# Design review: a nanobody against an archaeal nucleotidyltransferase family protein

## The starting design and how it sat

The target was a nucleotidyltransferase family protein from Archaea; the sequence used may be one domain of it. The binder was a nanobody of 123 residues, numbered sequentially along the chain shown rather than by an antibody scheme.

Target sequence: MEALAVIVPSEALAAATQIINRGDREGVRLRLLGGLAFKALCRSAHEPEFRRENKDIDLMGRREDAKSIMQIMETLGYRPREMFNKLNMGKRLIYHDSRNGRRVDIFLDEFEMCHKFKFKHTLVSHPLTLSITDLVITKLQVVEMTEKEFKDLAAAFNDYEVTAEETGINGERIAELCSRDWGIYRTFTGSLMRLRGSLRPLNGSSEKIASEVDHLLGTIERSPKTLSWKLRAKIGESIRWYELPEADGDPS

Starting nanobody: QVQLVESGGGLVQAGGSLRLSCAASGATDSIQIWTWFRQAPGKEREFVAAVESPPGRTTYLPSVKGRFTISRDNAKNTVYLQMSSLKPEDTAVYYCGGFSRDTGDGGSENIYWGQGTQVTVSS

Backbone model:
């Protein structure tokens, strides 16, 4: 019997939902990324194998909405990191919940860490989060992956198929990114290979995840590369291919 | 738009030296990697040297390492290739290039090239 259990969202997910719903009412589109978004989209993210703590909230919004976002956050009882936000309001805002200290990190138009991506145009893909494809991109772009990236990516590949469409993980869109920028290609294939190497060989989930990772790797490798990509590849890793993230770090 | 103009090529005897220059103009702030490639007749364009912008980490084709030095004058937007102990197999057209990470349309890399300068090393 599949009863509608009373699913009490985590305090973090409930807080994020409140922010997002308030934004939607005021025409300010905010969408979740980071570990909470994986929990929202991936059933596997709740299983002991992939489960991890998700205390912080990471959001994507539009630069044009920055002042409205600031008003919403302060009205909801969040305190700004004053100097950071003053200096960075065109790119990123940081808030803390005045009651419990929970951090809210808000990216505007662009997600810029080791690599830079524009998600502004895809904010309409899901009512609460970025698309599963965009979420996977945010984790694959981490050059020095940690357990949190491994768990989030593993949950995504366990729950979603690599396809040519956004109904799954859109491998064609990921491959296109990799085909136009050798640095992105180097990071994404490196991350996928490290994830694959971390899998336990006698686990049924590991077989599914490996299959989807191999499918994505194959799609990336077969995708035609630009001339610029081919020439950059001749220089290779001797010249750094990624940016060093700012001190405030990756999203959770 | 970026313009790259190479100079300093010519004819030199084996064992000799040349210094190539690459003057850059236009929107050069977007350039992340400055490079020299070369192309001998009938061959594909071969990587020679590269330098980051910034910091100034460098890398070289193994066969020229220790003989060639790439450097950049940030104030002049000029890249140099100091070549010494030249060999006949170094004969090629040398091209200056600049890679930019333009993220405007989904993270495309672009490269700008100069017209090239001929280096001929006689035995």
């Amino acid at each position: 019997m599949e009863a509608l259990a009373v699913i009490v969202p985590s305090e973090a997910l409930a807080a994020a939902t409140q922010i997002i719903n308030r934004g939607d009412r005021e025409g300010v589109r905010l969408r979740l990324l980071g570990g909470l978004a994986f929990k929202a989209l991936c059933r596997s993210a709740h299983e002991p194998e992939f489960r991890r703590e998700n205390k912080d909230i990471d959001l994507m919004g539009r630069r044009e909405d920055a002042k409205s976002i600031m008003q919403i956050m302060e009205t909801l009882g969040y305190r700004p990191r004053e100097m950071f936000n003053k200096l960075n309001m065109g790119k990123r805002l940081i808030y803390h919940d005045s009651r419990n200290g929970r951090r809210v990190d808000i990216f505007l138009d662009e997600f810029e860490m080791c690599h830079k991506f524009k998600f502004k145009h895809t904010l309409v893909s899901h009512p609460l989060t970025l698309s599963i494809t965009d979420l996977v991109i945010t984790k694959l772009q981490v050059v020095e992956m940690t357990e949190k990236e491994f768990k989030d990516l593993a949950a995504a590949f366990n729950d979603y198929e690599v396809t040519a469409e956004e109904t799954g993980i859109n491998g064609e869109r990921i491959a296109e990114l990799c085909s136009r920028d050798w640095g992105i290609y180097r990071t994404f294939t490196g991350s996928l290979m490290r994830l694959r190497g971390s899998l336990r060989p006698l686990n049924g989930s590991s077989e599914k995840i490996a299959s989807e990772v191999d499918h994505l790797l194959g799609t990336i490798e077969r995708s035609p590369k630009t001339l610029s990509w081919k020439l950059r590849a001749k220089i290779g890793e001797s010249i750094r291919w990624y940016e060093l993230p700012e001190a405030d770090g990756d999203p959770s | 738009q970026v313009q790259l103009v190479e100079s300093g090529g010519g004819l030199v005897q084996a064992g000799g030296s040349l210094r190539l220059s690459c003057a850059a103009s236009g929107a050069t702030d977007s350039i992340q990697i400055w490079t020299w490639f070369r192309q001998a007749p009938g061959k594909e364009r071969e990587f020679v040297a590269a330098v980051e912008s910034p910091p100034g980490r460098t890398t070289y084709l193994p066969s020229v390492k220790g003989r060639f030095t790439i450097s950049r004058d940030n104030a002049k937007n000029t890249v140099y290739l100091q070549m010494s102990s030249l060999k006949p197999e170094d004969t090629a057209v040398y091209y200056c290039g600049g890679f930019s990470r333009d993220t405007g349309d989904g993270g495309s890399e672009n490269i700008y090239w100069g017209q090239g300068t001929q280096v001929t090393v006689s035995s």

Every structure and every outcome below is a structure prediction model's reading of the interface; nothing was measured in a laboratory.

In the starting model, the nanobody leaned on target helices carrying Arg180, Ser228, Leu231, Arg232 and Ile235, and on loops around Lys118 and Ser238 to Glu243. Phe99 in CDR3 packed against Leu231, Arg232 and Ile235, with Ala50 of CDR2 and framework Phe47 also against Ile235. Ile33 in CDR1 met Arg232 and Ile239. Thr59 and Glu52 in CDR2 covered Ser238 and Ile239, and the Glu52 side chain hydrogen-bonded to the backbone of Arg240. Further along CDR3, Arg101 formed a salt bridge with Glu243, while Glu109 lay along Arg180, Asp181 and Arg232.

## CDR3, from position 101 to position 111

The first variant, Arg101→Lys/Asp102→Thr/Gly104→Asp, was predicted to stabilize the complex, and it became the reference. Arg101 had paired with the target's Glu243 and packed on Trp241; Lys101 instead formed a salt bridge with Asp181. Position 102 had no steady contact before or after. Gly104 had offered only a backbone hydrogen bond to Lys118, whereas Asp104 made a salt bridge with it. Nearby, the binder's Thr103 reached Glu110 and Lys118, and Asp105 paired with Arg180. Opposite charges now faced each other at several points, which probably helped, but the three replacements were not separated.

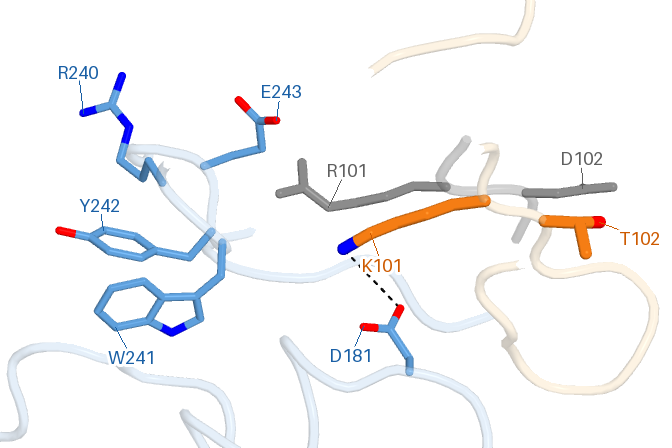
Arg101→Lys and Asp102→Thr near the target's Asp181, Trp241 and Glu243, with the old side chains gray, the new ones orange and the target's residues blue. Only one of the repeated predictions is pictured each time, with dashes for its possible hydrogen bonds; the text counts only contacts that most of the models share.

Ile111→Leu came next, tested on that reference. Predicted affinity was lower, and the reference stayed. Ile111 had packed on the target's Ser228 and Leu231 and made a backbone hydrogen bond to Ser228; Leu111 kept only the packing on Ser228. The two side chains are equally nonpolar and alike in size, so the different branching may have mattered. Contacts also shifted at a distance, with Asp105 losing its salt bridge to Arg180.

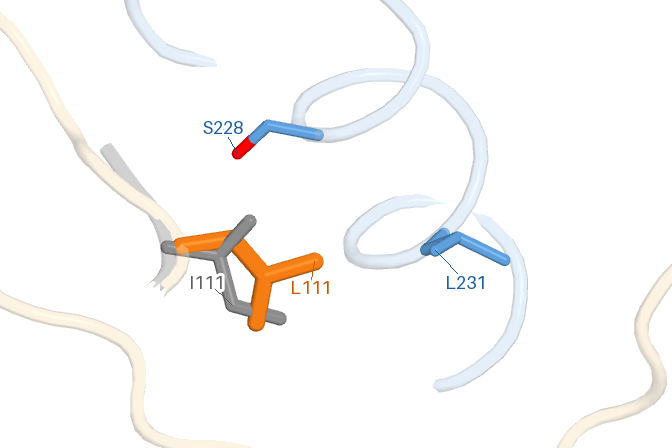
Ile111→Leu beside the target's Ser228 and Leu231.

With Ser108→Ala, the predicted effect was negative, so the reference was kept. Ser108 had packed on the target's Arg180, and Ala108 did the same. The losses lay elsewhere: Thr103 no longer packed on Lys118, and Ile111 gave up its backbone hydrogen bond to Ser228. The local contacts do not explain the result.

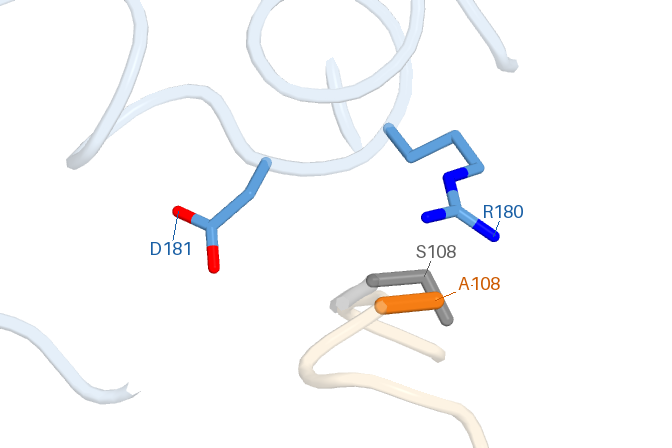
Ser108→Ala beside the target's Arg180 and Asp181.

Asp105→Ile was predicted to weaken binding, and it was not carried forward. Asp105 had held a salt bridge with the target's Arg180; Ile105 packed on Lys118 instead. Glu109 gained a salt bridge with Arg232, but Thr103 lost its contacts with Glu110 and Lys118. A likely reason for the decline is that a nonpolar side chain cannot replace a negative charge opposite Arg180.

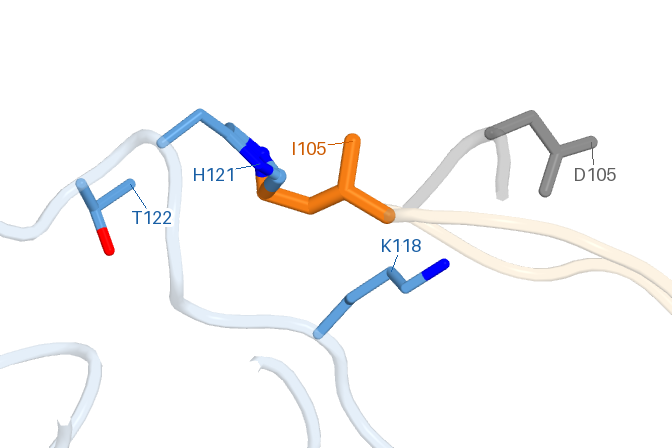
Asp105→Ile near the target's Lys118 and His121, with the old binder laid onto the new pose.

Phe99→Tyr brought a large drop in predicted affinity, leaving the reference in place. Phe99 had filled a largely nonpolar patch formed by Leu231, Arg232 and Ile235 of the target. Tyr99 kept only the contact with Arg232. The ring was still aromatic, so the added polar hydroxyl was probably poorly suited to the space beside Leu231 and Ile235.

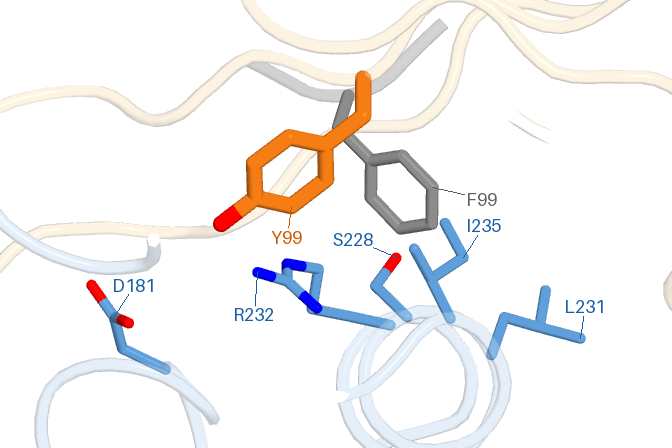
Phe99→Tyr beside the target's Leu231, Arg232 and Ile235.

For Gly106→Asp, predicted binding was weaker, and the reference did not change. Gly106 had made only slight contact with the target's Leu177. Asp106 packed on Phe117 and Lys118, and its side chain hydrogen-bonded to the backbone of Lys118. In exchange, Thr103 lost its contacts with Glu110, Lys116 and Lys118. Adding a side chain where there had been none may have disturbed its neighbors more than its own contacts repaid.

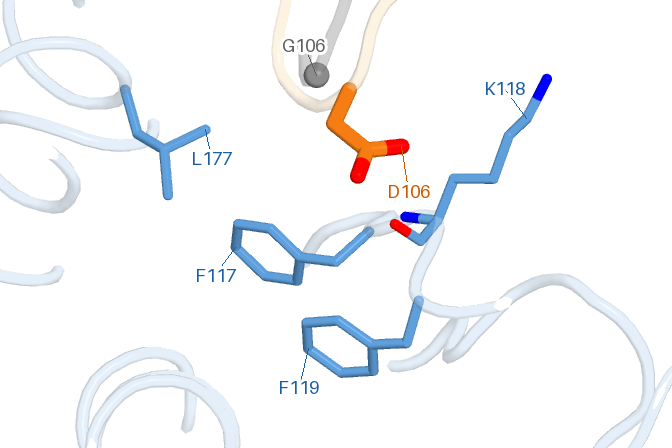
Gly106→Asp near the target's Phe117, Lys118 and Leu177.

Lys101→Glu was predicted to destabilize the complex severely, and the reference stood. Lys101 had formed a salt bridge with the target's Asp181. The variant gave no pose reliable enough to read contacts from, but the reversed charge would probably have been repelled by Asp181.

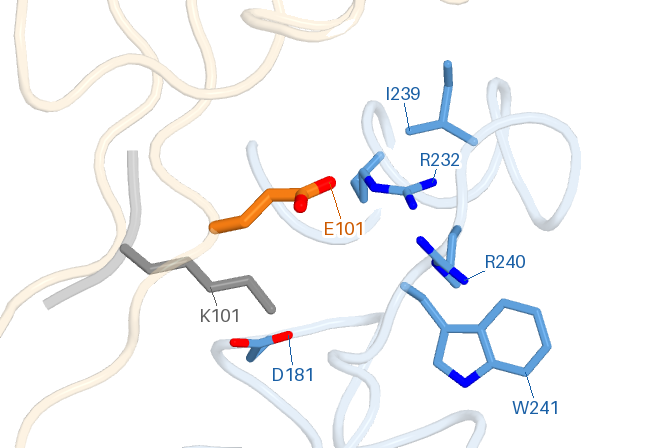
Lys101→Glu near the target's Asp181, with the variant laid onto the earlier design's pose.

## Where CDR2 and CDR3 share the surface

The next variant, Ala50→Phe/Phe99→Met/Gly107→Ser, had a much lower predicted affinity and was set aside. In the reference, Ala50 packed on the target's Ile235, Phe99 covered Leu231, Arg232 and Ile235, and Gly107 lightly touched Leu177 and Arg180. No trustworthy placement emerged for the variant. Phe is far bulkier than Ala and may have been too large beside Ile235, but the combination cannot show which replacement did the damage.

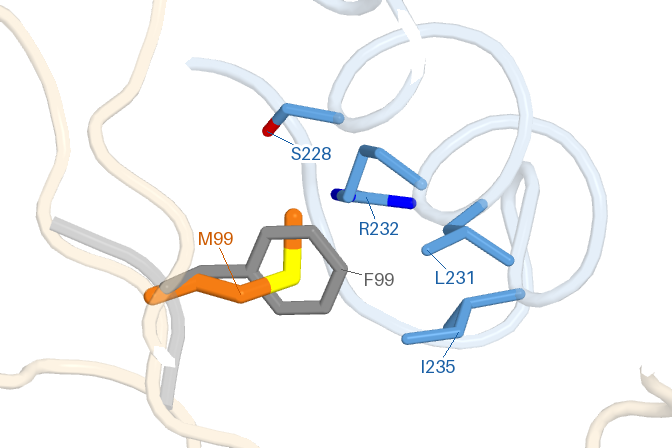
Phe99→Met near the target's Leu231, Arg232 and Ile235, with the variant laid onto the earlier design's pose.

Glu52→Leu/Thr59→Val/Asp105→Tyr also carried a strongly negative predicted effect, and the reference remained. Leu52 still packed on the target's Ile239, and Val59 still packed on Ser238 and Ile239. Tyr105, however, had no steady contact where Asp105 had paired with Arg180, and Thr103 again lost Glu110 and Lys118. The missing charge at position 105 probably contributed, though the shares of the three replacements are unknown.

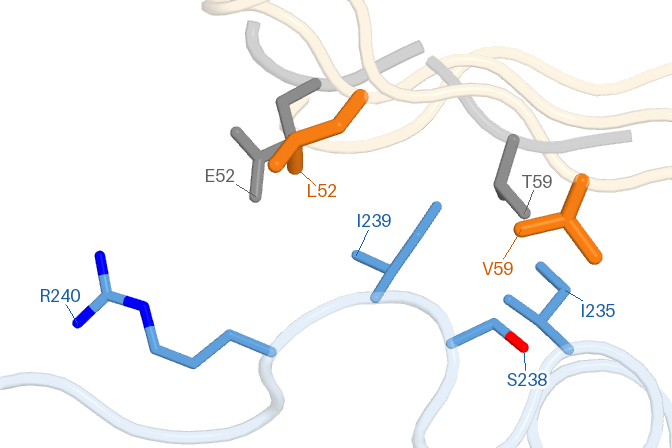
Thr59→Val and Glu52→Leu near the target's Ser238, Ile239 and Arg240.

## CDR1 and the bend of CDR3

Ile33→Asp caused a steep fall in predicted affinity, and the reference was retained. Ile33 had packed on the target's Arg232 and Ile239. No dependable pose was available for Asp33. A charged side chain was probably a poor match for nonpolar Ile239, even with Arg232 close by.

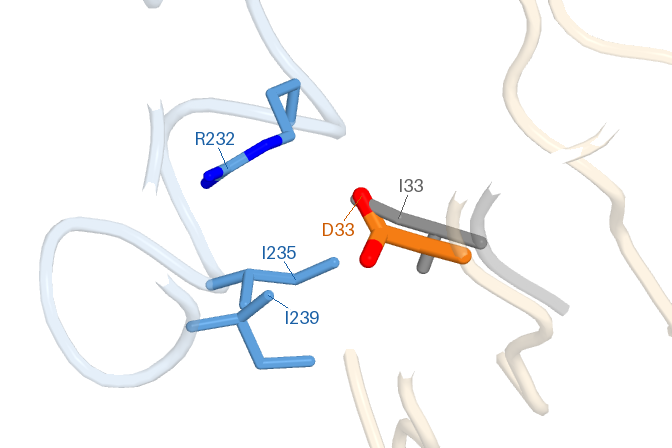
Ile33→Asp beside the target's Arg232, Ile235 and Ile239.

Asp105→Pro was predicted to bind less strongly than the reference, which was kept. Pro105 packed on Glu110, Lys116, Phe117 and Lys118 of the target, a broader set of neighbors than Asp105 had. But the salt bridge with Arg180 was gone, as were Thr103's contacts with Glu110, Lys116 and Lys118. The extra packing probably did not make up for the lost charge pairing.

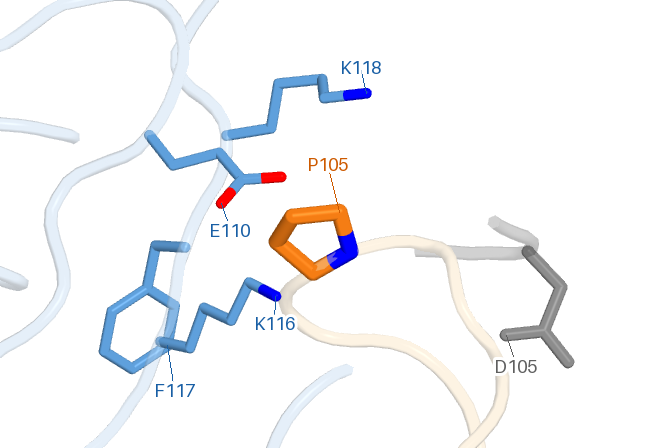
Asp105→Pro among the target's Glu110, Lys116, Phe117 and Lys118, with the old binder laid onto the new pose.

## CDR2 position 52 and its partners

Glu52→Ile/Asp105→Glu/Glu109→Phe was predicted to be far weaker, and it was dropped. Before the change, Glu52 packed on the target's Ile239, Asp105 paired with Arg180, and Glu109 packed on Asp181 and Arg232 while bonding through its backbone to Arg180 and Ser228. The variant's pose was too uncertain to interpret. Phe109 removed a negative charge near Arg232, a plausible cost, but no single replacement can be blamed.

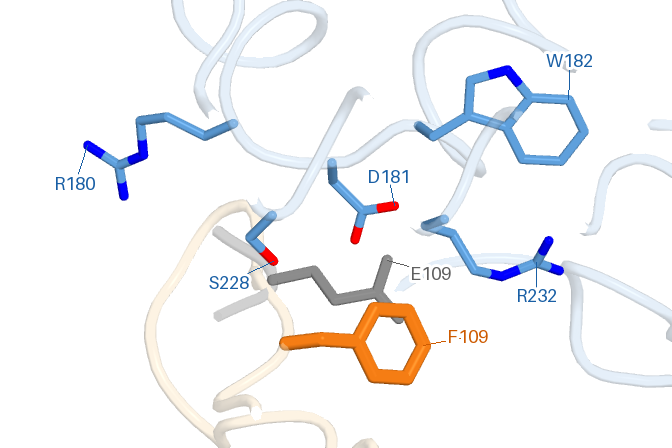
Glu109→Phe near the target's Arg180, Asp181, Ser228 and Arg232.

With Glu52→Arg alone, predicted affinity rose, and this variant became the new reference. Glu52 had packed on Ile239. Arg52 kept that contact, added packing on Arg240 and a side-chain hydrogen bond to its backbone, and formed a salt bridge with Glu243. Ile33 lost its contact with Arg232, and Glu109 its backbone hydrogen bond to Ser228. The positive charge probably suited Glu243 well enough to outweigh its closeness to Arg240.

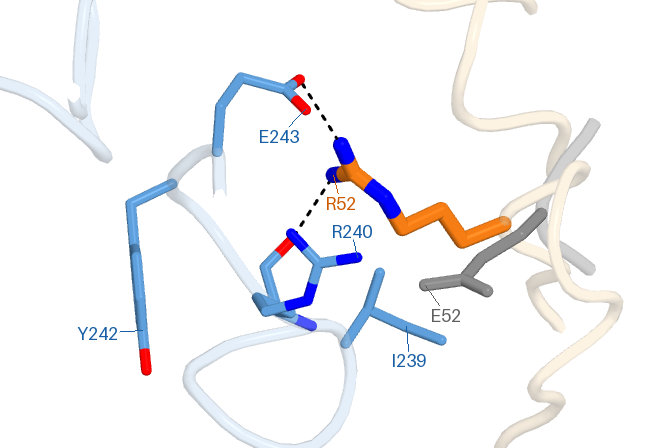
Glu52→Arg beside the target's Ile239, Arg240 and Glu243.

Pro54→Ser/Asp105→Pro/Asn110→Thr, built on the Arg52 reference, was predicted to destabilize the complex, so that reference held. Ser54 only grazed the target's Arg240, and Thr110 touched Ser228 as lightly as Asn110 had. Pro105 made slight contact with His121, whereas Asp105 had bonded to Arg180 through both its backbone and its charged side chain. Losing that pairing is the likeliest cause, although the other two replacements were not tested alone.

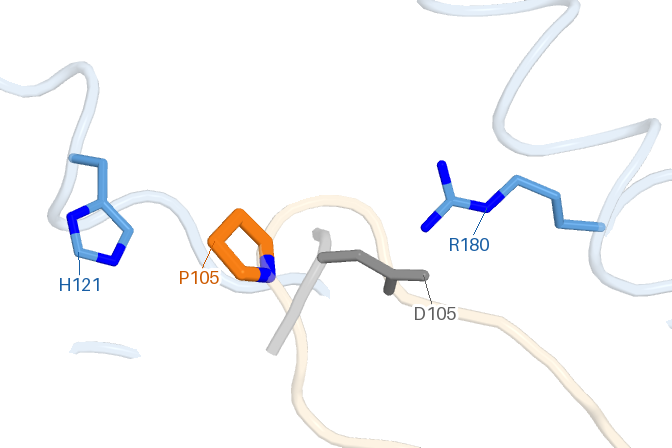
Asp105→Pro near the target's His121 and Arg180.

## The final design and what this target wants

The overall best was the reference carrying Glu52→Arg, Arg101→Lys, Asp102→Thr and Gly104→Asp. Its predicted affinity was far higher than that of the starting design.

Final nanobody: QVQLVESGGGLVQAGGSLRLSCAASGATDSIQIWTWFRQAPGKEREFVAAVRSPPGRTTYLPSVKGRFTISRDNAKNTVYLQMSSLKPEDTAVYYCGGFSKTTDDGGSENIYWGQGTQVTVSS

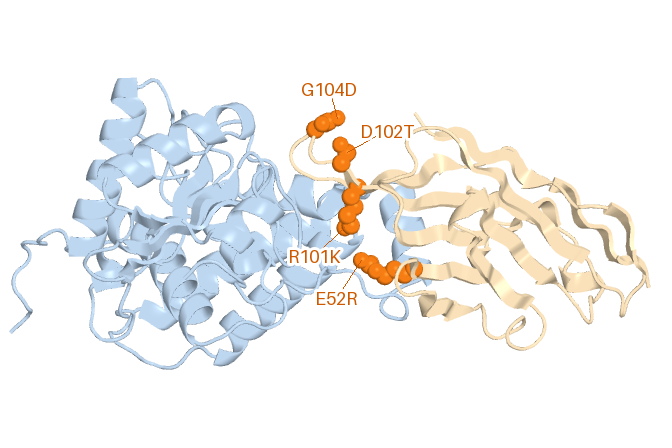
The whole final complex, with the target pale blue, the binder pale orange and the side chains that differ from the start shown as orange spheres.

The predictions favor a nonpolar center framed by matched charges. At the center, position 99 wants Phe, facing Leu231, Arg232 and Ile235; Tyr was much worse, and Met failed only as part of a combination. Position 33 wants a nonpolar side chain such as Ile against Ile239, not Asp. Position 111 favors Ile over Leu.

Around that center, charge matters most. Position 105 wants Asp opposite Arg180: Ile and Pro were each worse alone, and Tyr and Glu appeared only in weaker combinations. Position 101 wants a positive side chain near Asp181, and Glu there should be avoided. Position 52 favors Arg, which can reach Glu243; Leu and Ile were tried only in combinations that did poorly. Asp104 opposite Lys118 looks useful, but it was never tested apart from its companions.

Small residues also deserve care. Gly106 and Ser108 were each better left alone, while the cases for keeping Ala50, Gly107 and Glu109 rest on combinations and remain tentative. New contacts at one position did not guarantee a gain, so any further replacement in CDR3 should be checked for what it costs Thr103 and Asp105.